Biochemist: The target is a Bacillus transposase: MKNHIKVNGKLLQTNKKWSHLRKKQKDHISNWLRREYIQFVRTHHRKPRKYEHDEIIHEVMNQIQEREIWIPYGEVKKYYVSKIGKWFRKIEGEWERQIDNNERLKALKEK

The starting nanobody, numbered sequentially, is: EVQLLESGGGEVQPGGSLRLSCAASGFTISDYFMSWYRQAPGKQREWVSTIGWSGRTKYAESVKGRFTISRDNAKNTLYLQMSSLRAEDTAVYYCATPSFFGGAGSPDDFDYWGQGTLVTVKP

Structure prediction before any mutation:
Amino acid sequence: MKNHIKVNGKLLQTNKKWSHLRKKQKDHISNWLRREYIQFVRTHHRKPRKYEHDEIIHEVMNQIQEREIWIPYGEVKKYYVSKIGKWFRKIEGEWERQIDNNERLKALKEK
Amino acid sequence: EVQLLESGGGEVQPGGSLRLSCAASGFTISDYFMSWYRQAPGKQREWVSTIGWSGRTKYAESVKGRFTISRDNAKNTLYLQMSSLRAEDTAVYYCATPSFFGGAGSPDDFDYWGQGTLVTVKP
Repeated sequence: MKNHIKVNGKLLQTNKKWSHLRKKQKDHISNWLRREYIQFVRTHHRKPRKYEHDEIIHEVMNQIQEREIWIPYGEVKKYYVSKIGKWFRKIEGEWERQIDNNERLKALKEK
Repeated sequence: EVQLLESGGGEVQPGGSLRLSCAASGFTISDYFMSWYRQAPGKQREWVSTIGWSGRTKYAESVKGRFTISRDNAKNTLYLQMSSLRAEDTAVYYCATPSFFGGAGSPDDFDYWGQGTLVTVKP
């Protein structure tokens, strides 16, 4: 049983990759990471700093553990880093549209 | 500790140009939407321009095509290049974070903003 360890009677793959997760597992983790990221940005009005990224991922690791999903932290962090640019950009687009709408409403009032 | 310091204001003839600077300390400007606002005597503070996290820019209709917002992340400094200046551009100019609504300039709408720099466009 190469690349496995036994923990509490379960065999856990030590070299498990993100790609080895089932689709529903990937979807759950992706949604939890995205939700925590968006909540951070909406609360602080800025993108997370380095240590705050790790805090976001650690919060999600609690949910991963509760679901008994085995995936190394490094694999979750790698996925997170690959996605935050997209999530950040989407939030930025929402705020840009708010600016545009405010200008449209201002122009209507001044007419 | 957290400071925004505007500079570059002054007197200019109609049609002239000025470049405003906003030196930030105590925080990283690329982490925020950074904005310029202005306030003419007797008027409410109005939104001028915003630069987003990715560097995309937005402008109030009254300044579009004449003003350019930019930033230098290495210097932690926000800029407003103003050209084709008009008498109605006369105001105190402020840099600020983050209000995306162009509010009345209430302290509750902003986390940080500067003391302002005066721009006077002579008649």

Structural biologist: All the structures and binding effects here come from a prediction model, not from laboratory measurements.

Biochemist: What do Pro98Ile and Phe100Val do in the nanobody's CDR3?

Structural biologist: Predicted affinity rises, making this mutant the current lead. Pro98 only grazes the target's His45, whereas Ile98 rests against its Trp95. Position 100 moves from Trp95 to the target's Val41 and Ile91. The pair seems to cover more hydrophobic surface, though neither mutation can take sole credit.

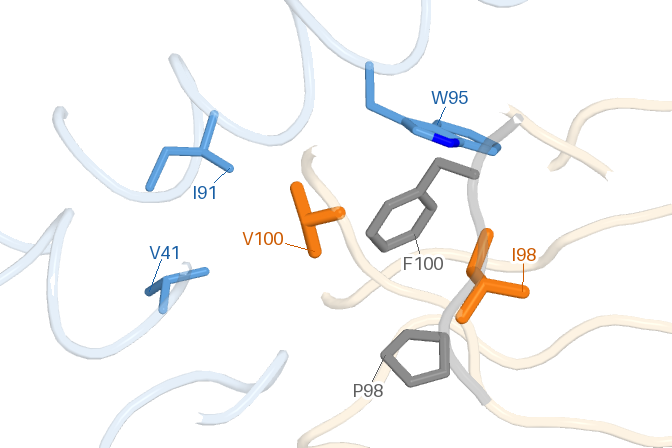
Pro98Ile and Phe100Val, with old side chains gray, new ones orange, and target Val41, Ile91 and Trp95 blue. These views use one predicted model apiece and draw its polar contacts as dashes; the description keeps to bonds found in a majority of the models.

Biochemist: And Ala104Ser, in the same loop?

Structural biologist: It comes out behind in the prediction. Alanine brushes target Ile99, serine brushes target Asn102 instead, and binder Val100 loses target Ile91. The hydroxyl apparently gains nothing in return.

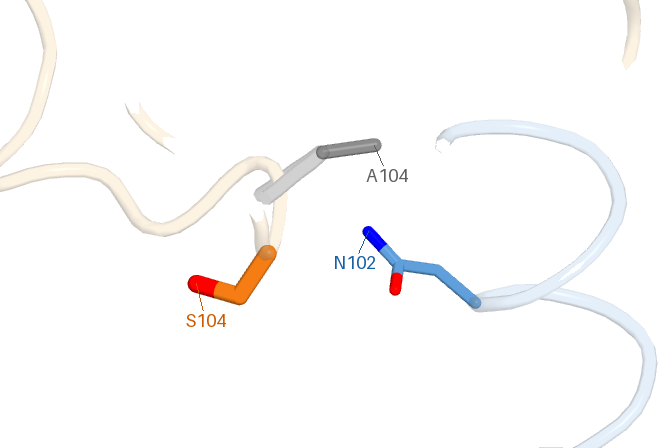
Ala104Ser beside target Asn102.

Biochemist: What about Asp111Leu, also in CDR3?

Structural biologist: The predicted effect is positive, so it is kept. Leucine gives up aspartate's hydrogen bond to target His45 but still lies against the ring, while binder Ser99 now supplies a hydrogen bond. That division of labour may suit histidine better.

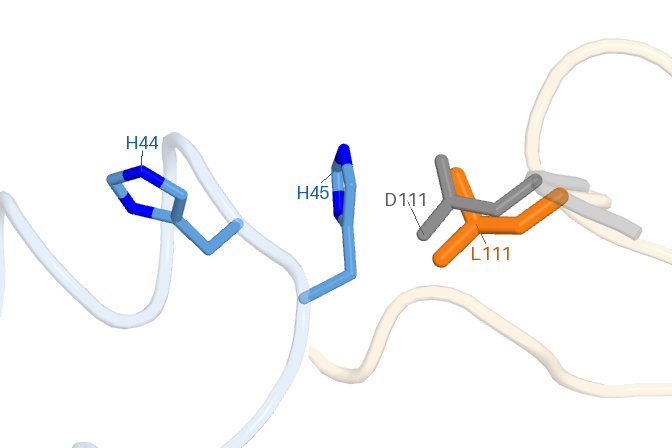
Asp111Leu with target His44 and His45.

Biochemist: How about Asp31Gly in CDR1 with Gly103Val in CDR3?

Structural biologist: Predicted affinity falls. Gly31 retains the backbone hydrogen bond to target Lys47 but loses the packing with Arg46 and salt bridge to Arg49, plausibly a cost beside such a basic loop. Val103 finds no lasting contact.

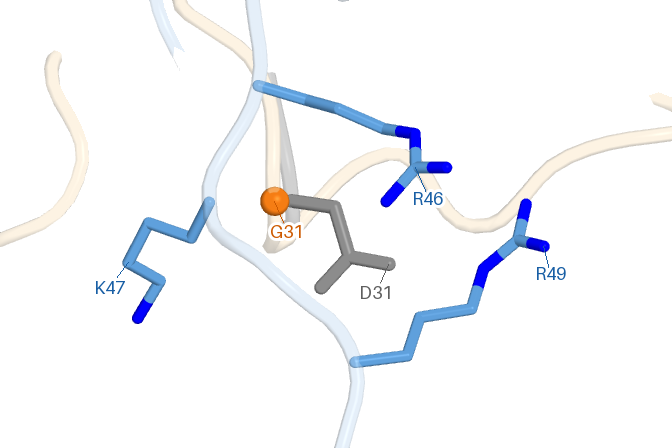
Asp31Gly with target Arg46, Lys47 and Arg49.

Biochemist: What does Gly52Leu do in CDR2?

Structural biologist: It is superior by the score and joins the current lead. Glycine hardly reaches target Glu92, whereas leucine spans Glu92, Trp95 and Glu96, probably filling empty space against that helix. Even glutamates offer nonpolar carbons for packing.

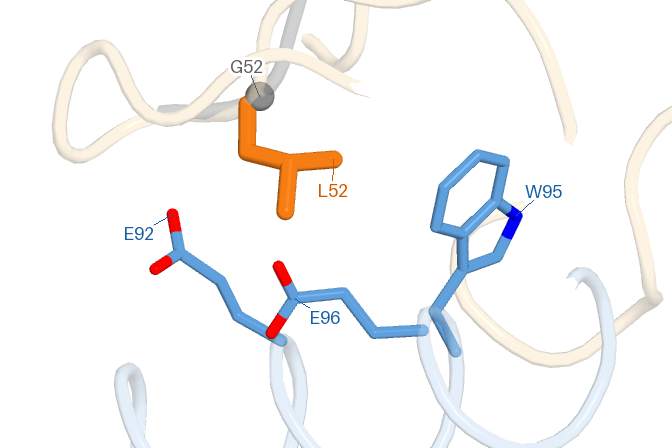
Gly52Leu with target Glu92, Trp95 and Glu96.

Biochemist: And Tyr32Ile in CDR1?

Structural biologist: Predicted affinity falls sharply. Tyrosine lies against the target's His45 and Arg46, both natural partners for a flat aromatic ring. The mutant cannot be placed reliably, so blaming the missing ring remains an inference.

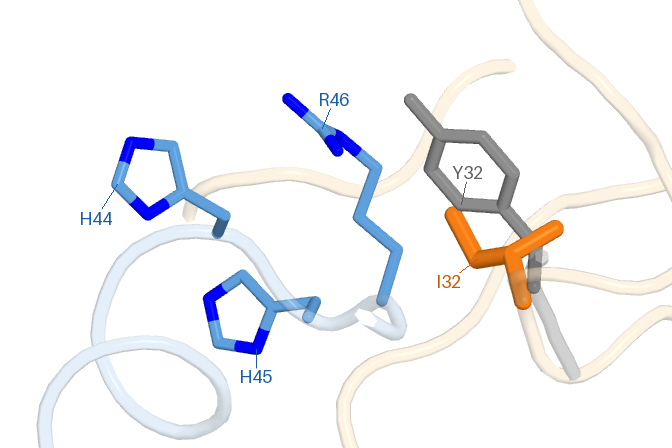
Tyr32Ile with target His44, His45 and Arg46.

Biochemist: Suppose Ser30Asp in CDR1 accompanies Trp53Phe in CDR2?

Structural biologist: Predicted affinity is about level, and the current lead stands. Either residue at 30 just skims target Lys47. Phe53 loses target Ile91 but keeps tryptophan's other partners, including Val41 and Phe88, suggesting that a smaller aromatic can serve.

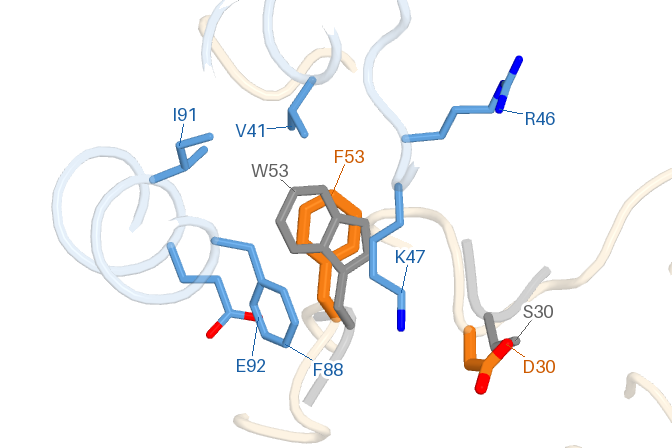
Ser30Asp and Trp53Phe with target Val41, Arg46, Lys47, Phe88, Ile91 and Glu92.

Biochemist: What about Asp31Trp with Arg56Asn, in those same loops?

Structural biologist: The predicted effect is negative. Trp31 lies along target Lys47 and Arg49 in place of Arg46, while the short, neutral Asn56 forfeits the salt bridge to target Glu96. Lost charge complementarity may outweigh the new packing.

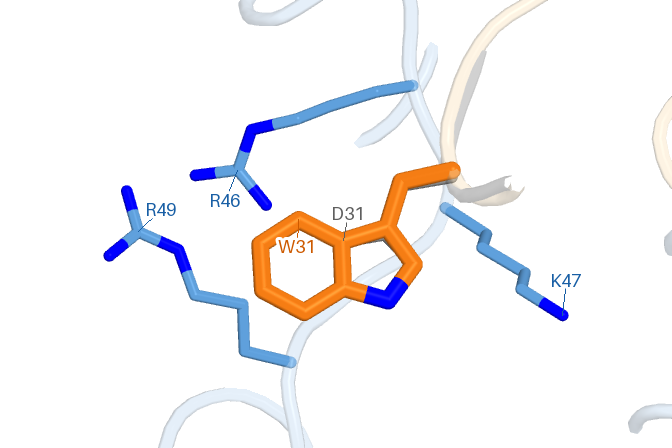
Asp31Trp with target Arg46, Lys47 and Arg49.

Biochemist: And Thr50Leu in CDR2 with Gly102Val in CDR3?

Structural biologist: That mutant is inferior by the score. Position 50 shifts from target Trp95 to Ile99, and binder Leu52, Lys58 and Ala104 also let go of Trp95. Val102 only grazes that ring, so uncovering it may be the cost.

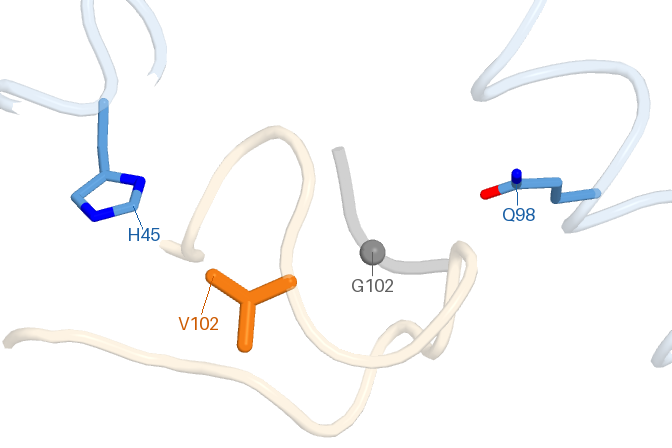
Gly102Val with target His45 and Gln98.

Biochemist: What does Ile98Phe do alone?

Structural biologist: Predicted affinity decreases. Phenylalanine meets target Ile99 instead of Trp95, and binder Ala104 and Leu111 lose contacts too. The larger ring seems to disturb how CDR3 sits.

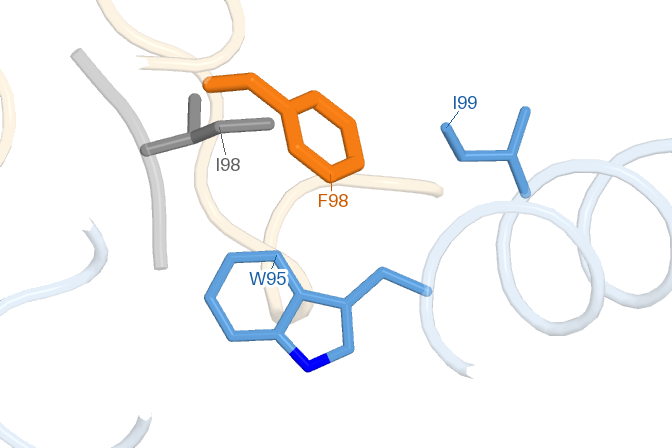
Ile98Phe with target Trp95 and Ile99.

Biochemist: And Ile98Trp together with Lys58Tyr in CDR2?

Structural biologist: They come out far behind in the prediction. Trp98 reaches target Trp95 and Ile99, but Tyr58 loses lysine's salt bridge to target Asp100 and its contact with Ile99. Both the missing charge and the added bulk could contribute.

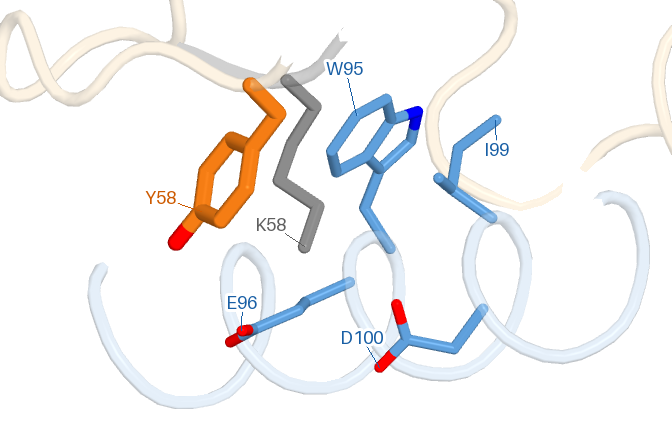
Lys58Tyr with target Trp95, Glu96, Ile99 and Asp100.

Biochemist: How does Val100Tyr fare?

Structural biologist: Its predicted effect is negative. Tyrosine keeps target Val41 and adds Arg42 and Ile91, but binder Phe101 loses Val41 and Ile91, and binder Tyr32 loses target His45. The ring may simply displace its neighbours.

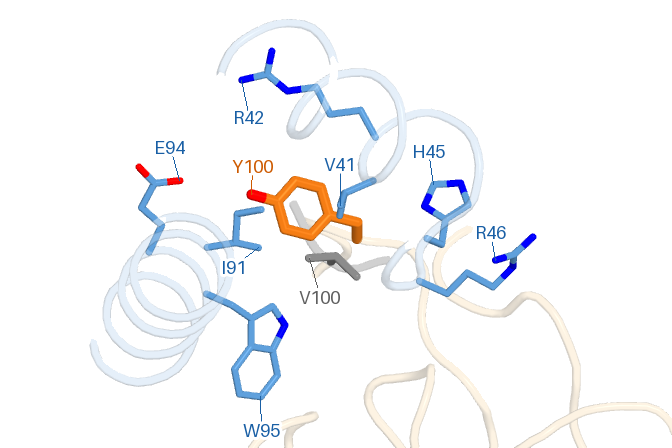
Val100Tyr with target Val41, Arg42, His45 and Ile91.

Biochemist: What about Phe33Leu in CDR1 with Ser54His in CDR2?

Structural biologist: Predicted affinity decreases steeply. Leu33 keeps target Trp95 but loses Glu92. His54 gains target Phe88 while dropping the backbone hydrogen bond to Glu92, and binder Trp53 parts from target Val41 and Lys47. Either mutation might unsettle this cluster.

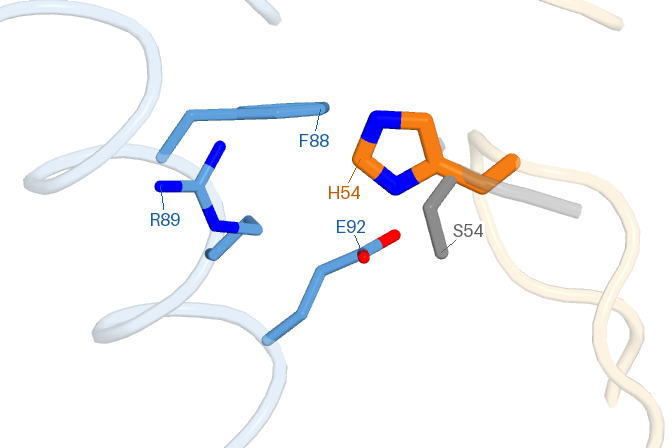
Ser54His with target Phe88, Arg89 and Glu92.

Biochemist: And Phe101Asp with Phe110Val, both in CDR3?

Structural biologist: Predicted affinity increases, and both enter the current lead. Asp101 trades hydrophobic contacts with target Val41 and Ile91 for a salt bridge to Arg42. Position 110 has no stable target contact either way, so the bridge is the likelier cause, though it is not isolated.

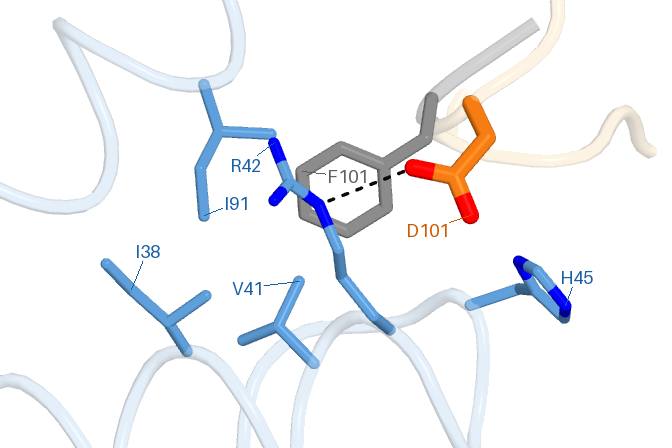
Phe101Asp with target Val41, Arg42, His45 and Ile91.

Biochemist: What happens with Ser99Arg and Val100Ile?

Structural biologist: The prediction hardly moves, so neither is kept. Ile100 reproduces valine's contacts. Arg99 stays against target His45 without serine's hydrogen bond, and binder Asp101 loses its salt bridge. The contacts don't explain why those losses cost so little.

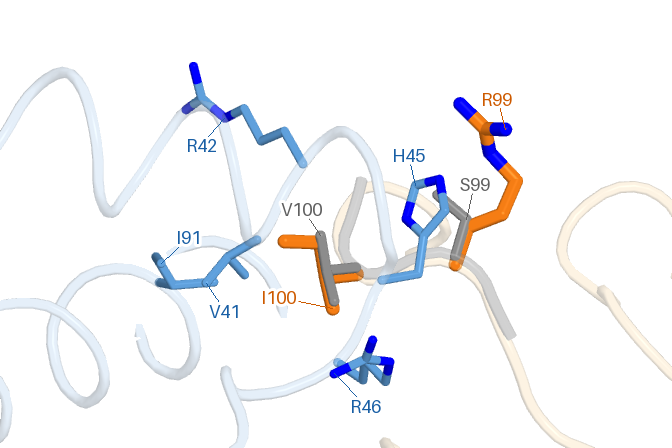
Ser99Arg and Val100Ile with target Val41, Arg42, His45 and Ile91.

Biochemist: And Thr50Ile with Val100Gln?

Structural biologist: It is roughly a tie by the score, leaving the current lead in place. Ile50 leaves target Trp95 for Ile99, while Gln100 gives up target Arg42 and Ile91 to touch and hydrogen-bond with Trp95. Gains and losses may cancel.

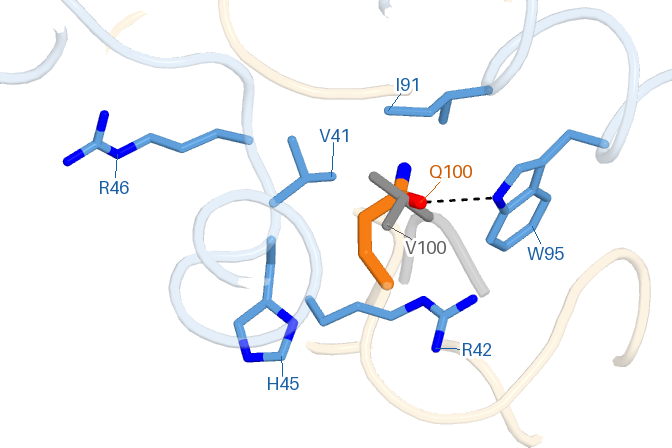
Val100Gln with target Val41, Arg42, His45, Ile91 and Trp95.

Biochemist: What about Thr50Asp with Trp53Lys?

Structural biologist: The predicted effect is strongly negative, and no trustworthy binding arrangement emerges. Thr50 normally meets target Trp95, and Trp53 sits among target Val41, Phe88 and Ile91. Burying charges against those nonpolar surfaces is probably costly, though the blame cannot be apportioned.

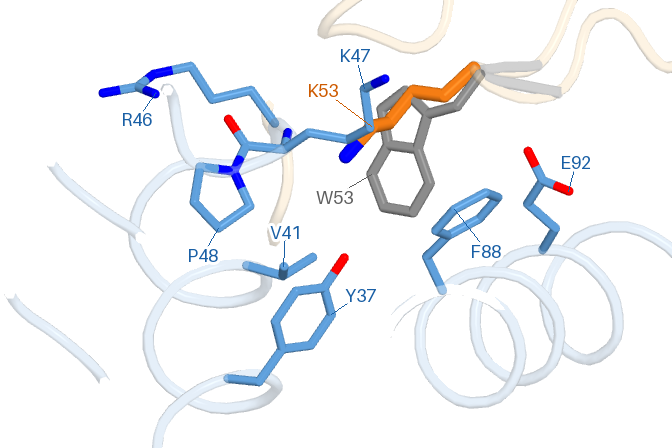
Trp53Lys, overlaid on the current lead's pose, with target Val41, Arg46, Lys47, Phe88 and Glu92.

Biochemist: Which design ranks highest overall?

Structural biologist: The one carrying Gly52Leu, Pro98Ile, Phe100Val, Phe101Asp, Phe110Val and Asp111Leu. It comes out far ahead of the start in the prediction, with a confidently modelled interface. Its sequence is: EVQLLESGGGEVQPGGSLRLSCAASGFTISDYFMSWYRQAPGKQREWVSTILWSGRTKYAESVKGRFTISRDNAKNTLYLQMSSLRAEDTAVYYCATISVDGGAGSPDDVLYWGQGTLVTVKP

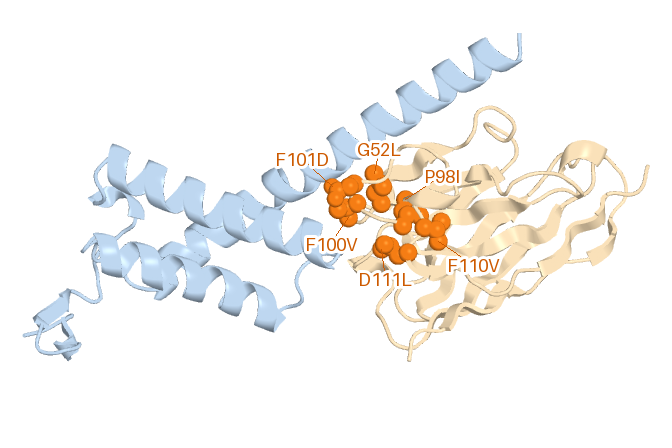
The final complex, with the target pale blue, the binder pale orange, and side chains that differ from the start as orange spheres.

Biochemist: So what does this target want from a binder?

Structural biologist: The predictions favor snug packing around target Trp95, from the binder's aliphatic Leu52 and Ile98 alongside Phe33 and Thr50. They favor aromatics at binder positions 32 and 53, facing the target's Arg46 and its Val41 and Phe88 patch respectively. Target His45 suits a hydrophobic partner at 111 with a hydrogen bond nearby. Position 100 suits valine, with isoleucine or glutamine tolerated in paired mutants.

For charge, they favor binder Arg56 and Lys58 opposite target Glu96 and Asp100, binder Asp31 beside the basic loop, and perhaps Asp101 opposite target Arg42. They disfavor aromatic bulk at binder positions 98 and 100, serine at 104, and losing the ring at 32. On the evidence of paired mutations only, they also disfavor charges at 50 and 53 and disturbing the hold of Phe33 and Ser54 on target Glu92.